The target is a helix-turn-helix protein from Thermodesulfovibrio aggregans, or possibly one domain of it.

Target sequence: MTIVMYNLNMDWNKEEIKWFRQLLGLTQEQMAKTLGVTQSYISHLERGKKIPNVLKRLLDCLYEKYRKEGKL

Starting binder sequence: QEEEEEKEIVREIAKGKSIEEAEEKVIRIHQRIMKARSSGAGGKRSSILKRIMNLILDALAEAEESGDLSPLAKALAKALKQ

In silico complex, binder last:
């Protein structure tokens, strides 16, 4: 109940996922922990694996959280 | 082991007849993974849930591209056999 799906602010692709991770100073493993997936999955996303819409929604929520906290 | 609860989660997702229903269950799995991490007690269970999450996310990406739920059903069936 506590996770709120925000409207998309970005058109997520492999470059934007990598940029966001690096902006936050996270390793692929740390990003994987944040999203609830494996590190290998993050590595594949950054190499061009198709990003399902539900994951884009989760990424939007995470982006808004960090934007509000001033970490961006 | 937590295999029975894990299989229950996969069965619930398999009952979904649409991409949107599968997406809602992904959100629930994500919430369970995050809750287990914040409690600190769910390391093995969290790892299993992540593997299920990976499979479903892969299948959803294929289903969205094709408009067909067959990849999702196949991935879920494979997960239940493990």
């Amino acid at each position: 109940m506590t996770i709120v799906m925000y409207n998309l602010n970005m058109d997520w692709n492999k470059e934007e996922i990598k940029w966001f991770r690096q902006l936050l100073g996270l390793t692929q493993e740390q990003m994987a922990k944040t999203l609830g997936v494996t590190q290998s999955y993050i590595s594949h996303l950054e190499r061009g694996k198709k990003i399902p819409n539900v994951l884009k929604r989760l990424l939007d929520c995470l982006y808004e959280k960090y934007r509000k906290e001033g970490k961006l | 082991q937590e295999e029975e609860e894990e299989k229950e989660i996969v069965r619930e997702i398999a009952k979904g007849k649409s991409i949107e229903e599968a997406e809602e269950k992904v959100i629930r799995i994500h919430q369970r993974i995050m809750k287990a991490r914040s409690s600190g007690a769910g390391g093995k269970r969290s790892s299993i849930l992540k593997r299920i999450m990976n499979l479903i996310l892969d299948a959803l990406a294929e289903a969205e591209e094709s408009g067909d739920l067959s990849p999702l059903a196949k991935a879920l069936a494979k997960a239940l056999k493990q």

All structures here are computed, and every binding outcome is a prediction drawn from a modeled interface rather than a measurement.

The first design applies R37K/N54P to the starting binder, the initial baseline. Binder Arg37, on helix 2, hydrogen-bonds to the backbone of target Lys33, while Asn54, on helix 3, hydrogen-bonds to target Thr38 and rests against Tyr41. Predicted binding is essentially unchanged, and the baseline stays. The new lysine only grazes target Lys33, and the proline contacts target Val37, so the lost hydrogen bonds seem dispensable or offset by new packing.

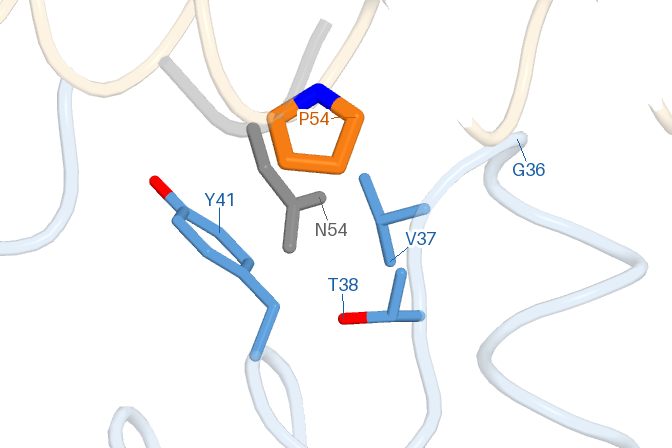
N54P, with the old side chain in gray, the new one in orange, and target Gly36, Val37, Thr38 and Tyr41 in blue. These views use one predicted model apiece and draw its polar contacts as dashes; the description keeps to bonds found in a majority of the models.

V26I/M34Q/D58A/A61V spans both helices. Binder Val26 touches target Val54, Met34 skims target residues 33 to 36, Asp58 forms a salt bridge with target Lys49, and Ala61 meets target Lys50 and Pro52. Predicted binding is greatly reduced, and the mutations are dropped. No reliable complex emerges, so contacts cannot identify the cause.

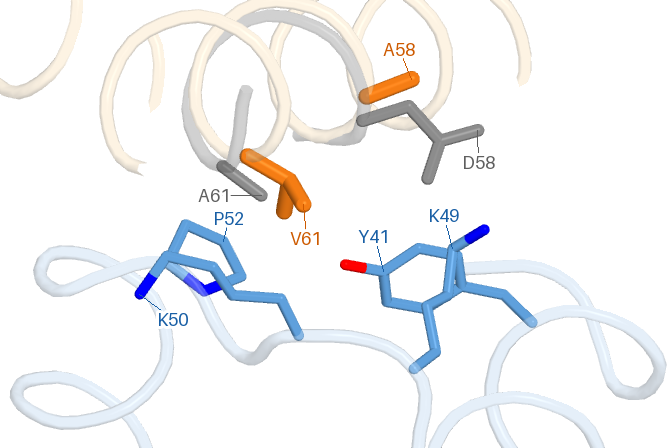
A61V and D58A overlaid on the baseline pose, near target Tyr41, Lys49, Lys50 and Pro52.

In V26F/I27N/I33F/L60R, binder Val26 and Ile27 start against target Val54, with Ile27 also reaching target Leu58. Binder Ile33 covers target Gly36, and Leu60 lies just within reach of target Pro52 and Val54. This is expected to be a much weaker binder, and it cannot be placed with confidence. Polar and charged groups may suit this hydrophobic patch poorly, although the two phenylalanines could also crowd it.

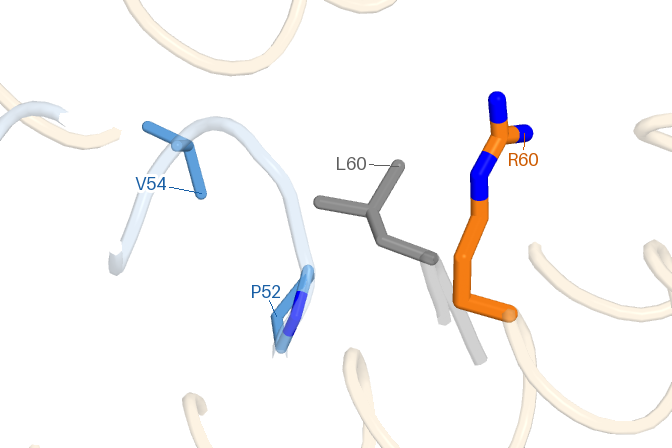
L60R overlaid on the baseline pose, beside target Pro52 and Val54.

E23F/L60F replaces the lightly engaged binder Leu60 along with Glu23, a helix 2 residue that touches target Val54 and pairs with Arg57. The predicted effect is negative. Both rings reach target Val54, and Phe23 also meets target Ile3 and Arg57, but the salt bridge is gone and binder Ile27 loses target Leu58. The added packing apparently does not repay those losses.

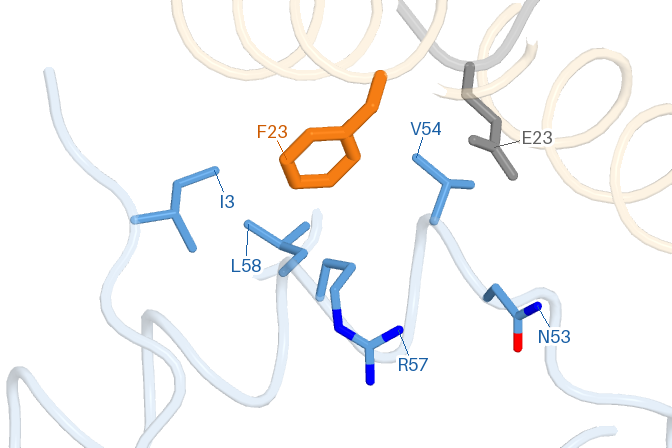
E23F among target Ile3, Asn53, Val54, Arg57 and Leu58.

H30Q/K50R changes binder His30, which lies against target Leu35 and Leu58, and Lys50, which meets target Val37 from helix 3. Predicted binding stays about the same, so neither mutation is kept. Gln30 trades the Leu35 contact for a hydrogen bond to the backbone of target Thr34. Arg50 gains a salt bridge to target Glu29 and a hydrogen bond to the Val37 backbone. The cost of removing water from these polar groups may cancel the gains.

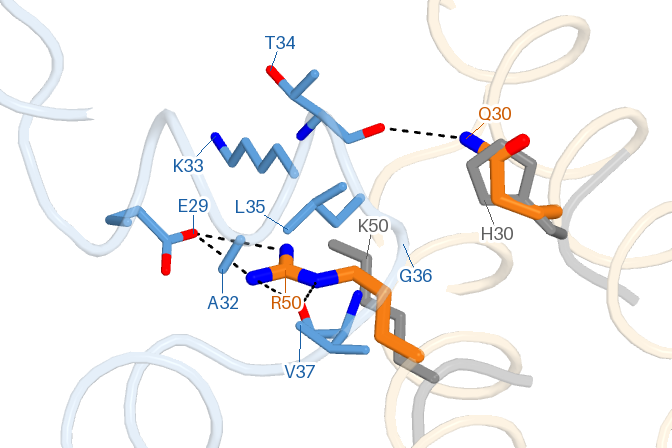
K50R and H30Q with target Glu29 and the stretch from Ala32 to Val37.

V26W/A61V enlarges binder Val26, next to target Val54, and binder Ala61, next to target Lys50 and Pro52. The pair is predicted to destabilize the complex. Trp26 still touches Val54 and Val61 keeps only Pro52, while the pose shifts and contacts with target Leu35, Val37 and Thr38 are lost. Extra bulk at one or both sites probably displaces the binder.

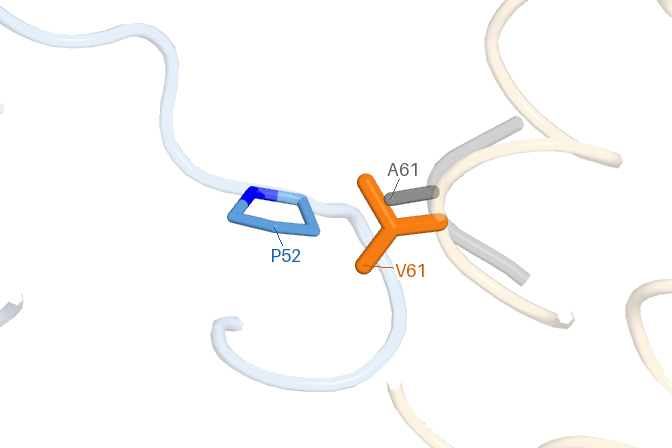
A61V beside target Pro52, with the old binder overlaid on the new pose.

R37H/N54M returns to the binder residues that hydrogen-bond to target Lys33 and Thr38. The predicted effect is roughly neutral, leaving the starting binder as the baseline. His37 hardly reaches Lys33, while Met54 lies across target Val37, Thr38 and Tyr41. Nonpolar contact again seems able to stand in for the hydrogen bonds.

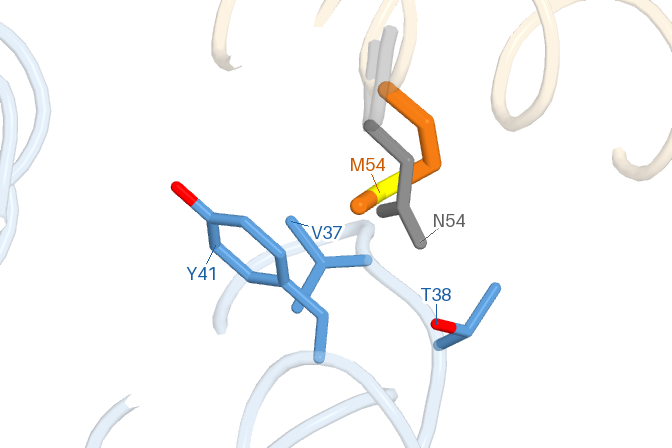
N54M with target Val37, Thr38 and Tyr41.

E23F/I27L/K50S/E64N alters the binder residues facing target Arg57, Leu58, Val37 and Pro52, respectively. Binder Glu64, on helix 3, also hydrogen-bonds to the backbone of target Asn53. Predicted binding is sharply reduced, with no dependable pose to inspect. Shortening two side chains while removing a salt bridge may release too many attachments at once.

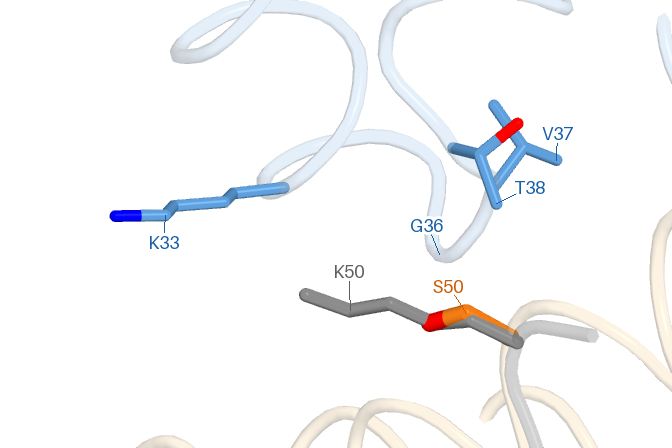
K50S near target Lys33, Gly36, Val37 and Thr38.

N54L/E64Y replaces two binder residues that hydrogen-bond to the target backbone, Asn54 at Thr38 and Glu64 at Asn53. A far weaker binder is expected, and its placement is uncertain. Since earlier designs tolerate proline and methionine at binder position 54, the bulky tyrosine is the likelier cause, though the leucine cannot be excluded.

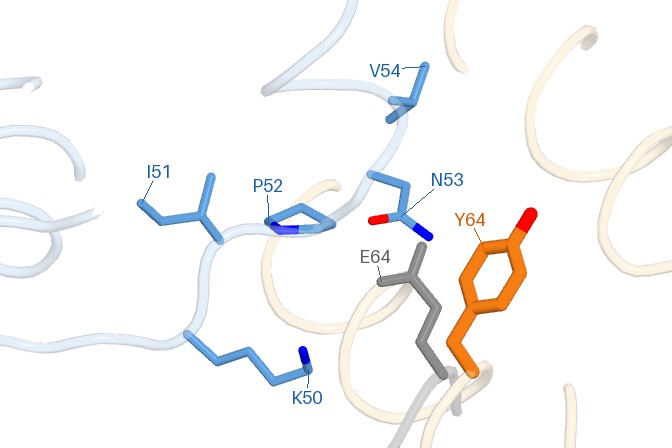
E64Y overlaid on the baseline pose, alongside target Lys50 through Val54.

E23A/E65Q removes two binder charges: Glu23, the partner of target Arg57, and Glu65, which only brushes target Lys50. The predicted effect is strongly negative, and no convincing complex forms in the model. Glu23 has much more contact to lose, which suggests that its truncation matters more.

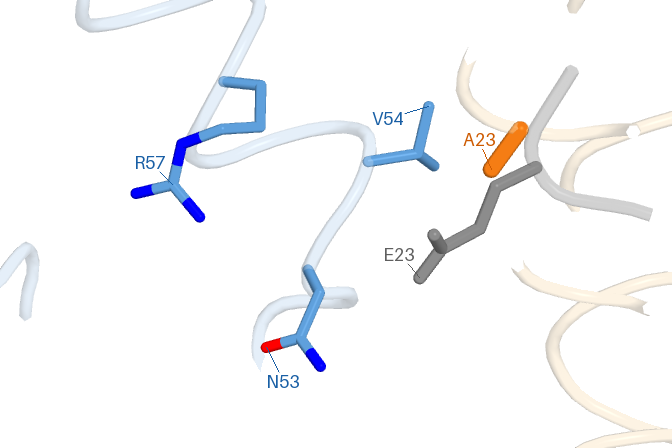
E23A with target Asn53, Val54 and Arg57.

G42E/N54D adds charge at binder Gly42, a loop residue without lasting target contact, and at Asn54, beside target Thr38 and Tyr41. Predicted binding is improved, and this design becomes the baseline. Asp54 preserves the asparagine's hydrogen bonds and packing, and binder Lys50 now touches target Gly36. A carboxylate may accept those bonds more strongly, or the added negative charge may complement the site's lysines and arginine. Neither mutation is tested alone.

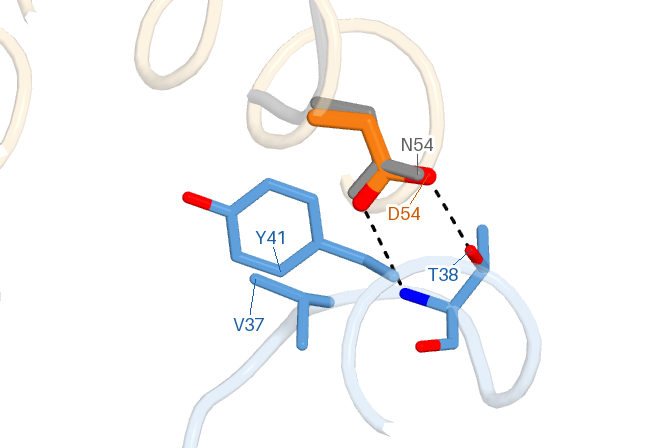
N54D against target Val37, Thr38 and Tyr41.

E23M/D58A replaces the binder acids that pair with target Arg57 and Lys49. The mutations are predicted to destabilize the complex severely. There is no trustworthy pose, but losing both salt bridges is a plausible cause, and every design so far that removes the acid at binder position 23 has fared poorly.

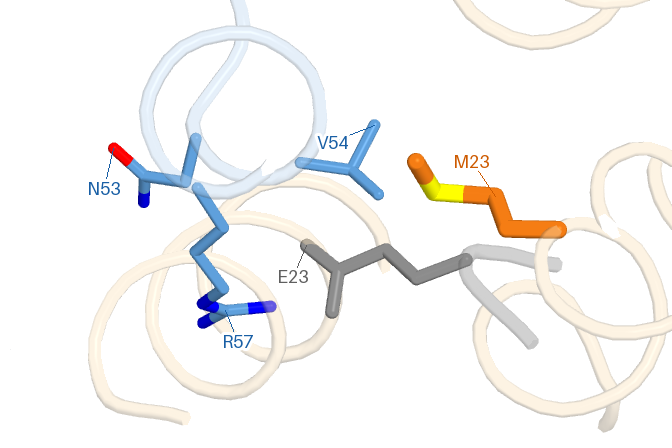
E23M overlaid on the baseline pose, near target Asn53, Val54 and Arg57.

L57F/L60M changes neighbors on helix 3: binder Leu57 sits against target Tyr41 and Pro52, and Leu60 skims target Pro52 and Val54. The design is expected to be a stronger binder and takes over as the baseline. Phe57 keeps the leucine's partners and adds target Val37, Val54, Leu55 and Leu58, while Met60 settles against Val54. Binder Glu24 gains a salt bridge to target Arg57, although helix 2 loses contacts with target residues 34 to 36. The ring probably fills the hydrophobic patch better, but its share cannot be separated from the methionine's.

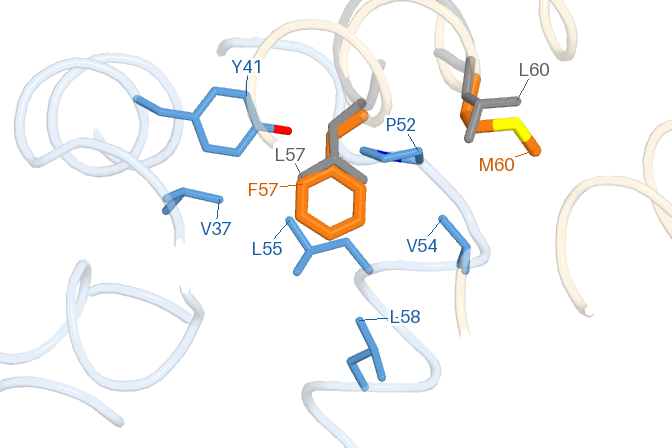
L57F and L60M with target Val37, Tyr41, Pro52, Val54, Leu55 and Leu58.

E24D/M34K/M53S/F57I alters that ring and the new partner of target Arg57, along with binder Met34 and Met53, both in marginal contact around target Gly36. Predicted binding is greatly reduced, and the bound arrangement is unresolved. Loss of hydrophobic surface may be responsible, as may the shorter reach of Asp24.

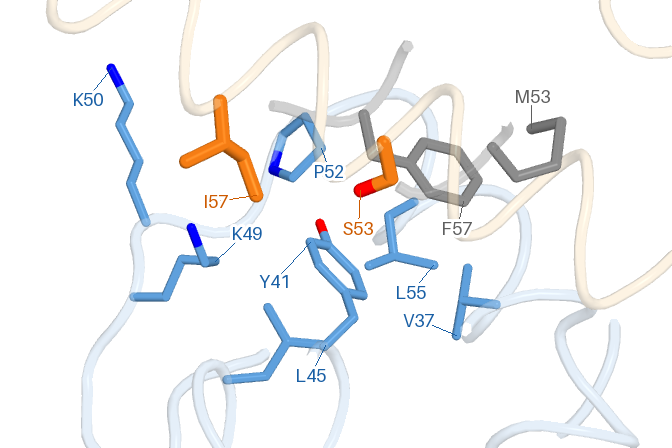
F57I and M53S overlaid on the baseline pose, with target residues including Val37, Tyr41, Pro52 and Leu55.

E23M/K50R/F57Q/A61G also replaces the binder's ring. In this baseline, binder Glu23 engages target Asn53, Val54 and Arg57, binder Lys50 runs along target Gly36 to Thr38, and Ala61 meets target Lys50 and Pro52. The predicted effect is strongly negative. Without a credible pose the reason is uncertain, but glutamine is a poor match for a nonpolar patch, glycine tends to loosen helices, and the acid at 23 is again missing.

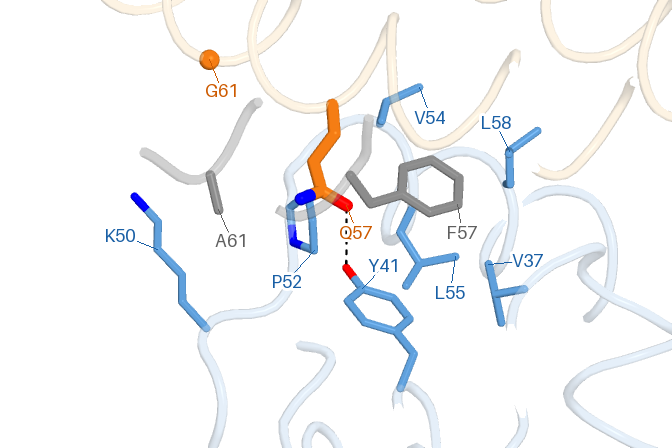
F57Q and A61G with target residues including Tyr41, Lys50, Pro52 and Leu55.

E23V/D54L puts hydrophobic residues in place of binder Glu23, paired with target Arg57, and Asp54, hydrogen-bonded to target Thr38. This is expected to be a much weaker binder, and it finds no well-defined position. Neither replacement can make those polar interactions, and valine's low helix propensity may add to the cost.

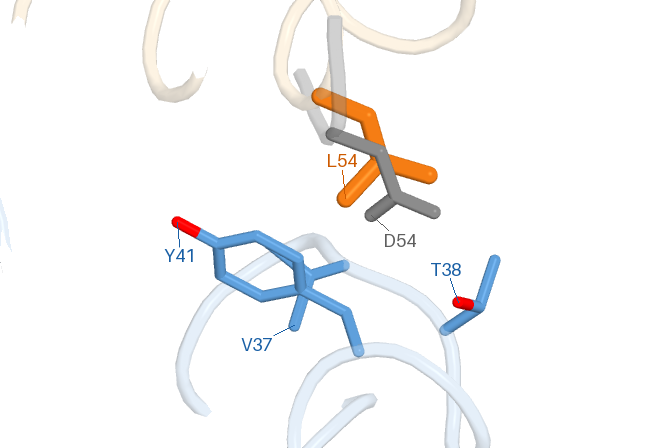
D54L beside target Val37, Thr38 and Tyr41.

E23D/K50R/M60L/P71V changes binder Glu23 at target Asn53, Val54 and Arg57, binder Lys50 along target Gly36 to Thr38, and Met60 at target Val54. Binder Pro71, on helix 4, has no persistent target contact. The set is predicted to stabilize the complex, and all four mutations enter the baseline. Arg50 adds a salt bridge to target Glu29 and a hydrogen bond to the Val37 backbone. Asp23 and Leu60 touch only target Val54, leaving Arg57 to binder Glu24. The arginine may help, but it makes the same bonds alongside H30Q without a net gain, so the other mutations or the changed baseline probably matter too.

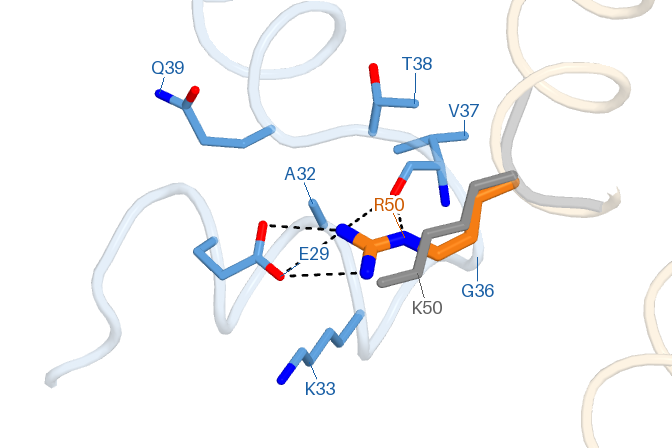
K50R with target residues including Glu29, Gly36, Val37 and Thr38.

I27L/D58S changes binder Ile27, now touching only target Val54, and Asp58, the partner of target Lys49. Predicted binding is effectively unchanged, and the baseline stands. Leu27 reaches target Leu58 as well, while Ser58 makes only faint contact with target Tyr41 and Lys49. The salt bridge may be worth little, or the extra packing may compensate for it.

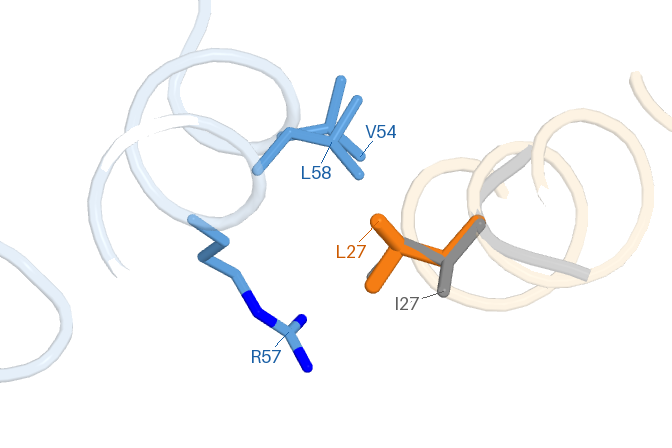
I27L with target Val54, Arg57 and Leu58.

The best design overall carries E23D/G42E/K50R/N54D/L57F/P71V, with position 60 back at leucine. Its interface is modeled with confidence, and its predicted binding is greatly improved over the start.

Final binder sequence: QEEEEEKEIVREIAKGKSIEEADEKVIRIHQRIMKARSSGAEGKRSSILRRIMDLIFDALAEAEESGDLSVLAKALAKALKQ

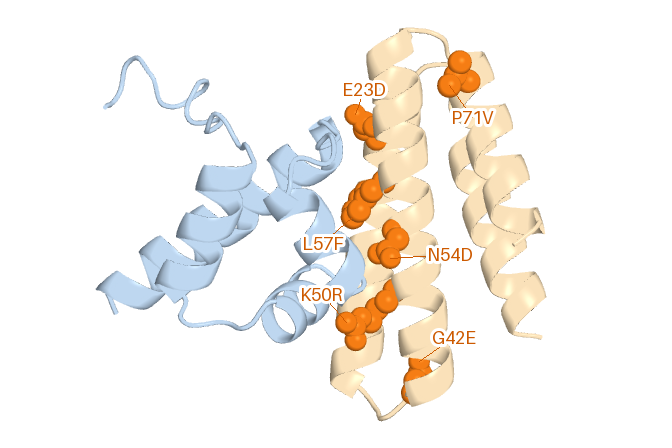
The final complex, with the target in pale blue, the binder in pale orange, and side chains that differ from the start as orange spheres.

The predictions favor a hydrophobic center with polar attachments around it. At binder position 57 they favor phenylalanine, which spans target Val37, Tyr41, Pro52, Val54 and Leu55. Medium-sized nonpolar residues at binder positions 26, 27 and 60 surround target Val54, and a small alanine at 61 fits beside target Pro52.

Around that center, the favored binder has Arg50 for target Glu29 and the Val37 backbone, Asp54 for target Thr38, Glu64 for the target Asn53 backbone, and Glu24 for target Arg57. Binder His30 hydrogen-bonds to the backbone of target Leu35. An acid at binder position 23 is favored even when it makes no salt bridge, perhaps for its charge near target Arg57. Binder positions 30, 37, 54 and 58 each accept some substitution in paired mutations.

The predictions disfavor removing the acid at binder position 23, putting polar residues at 27, 57 or 60, enlarging 26 and 61 together, and replacing Glu64. Because every design combines mutations, each of these preferences remains an inference.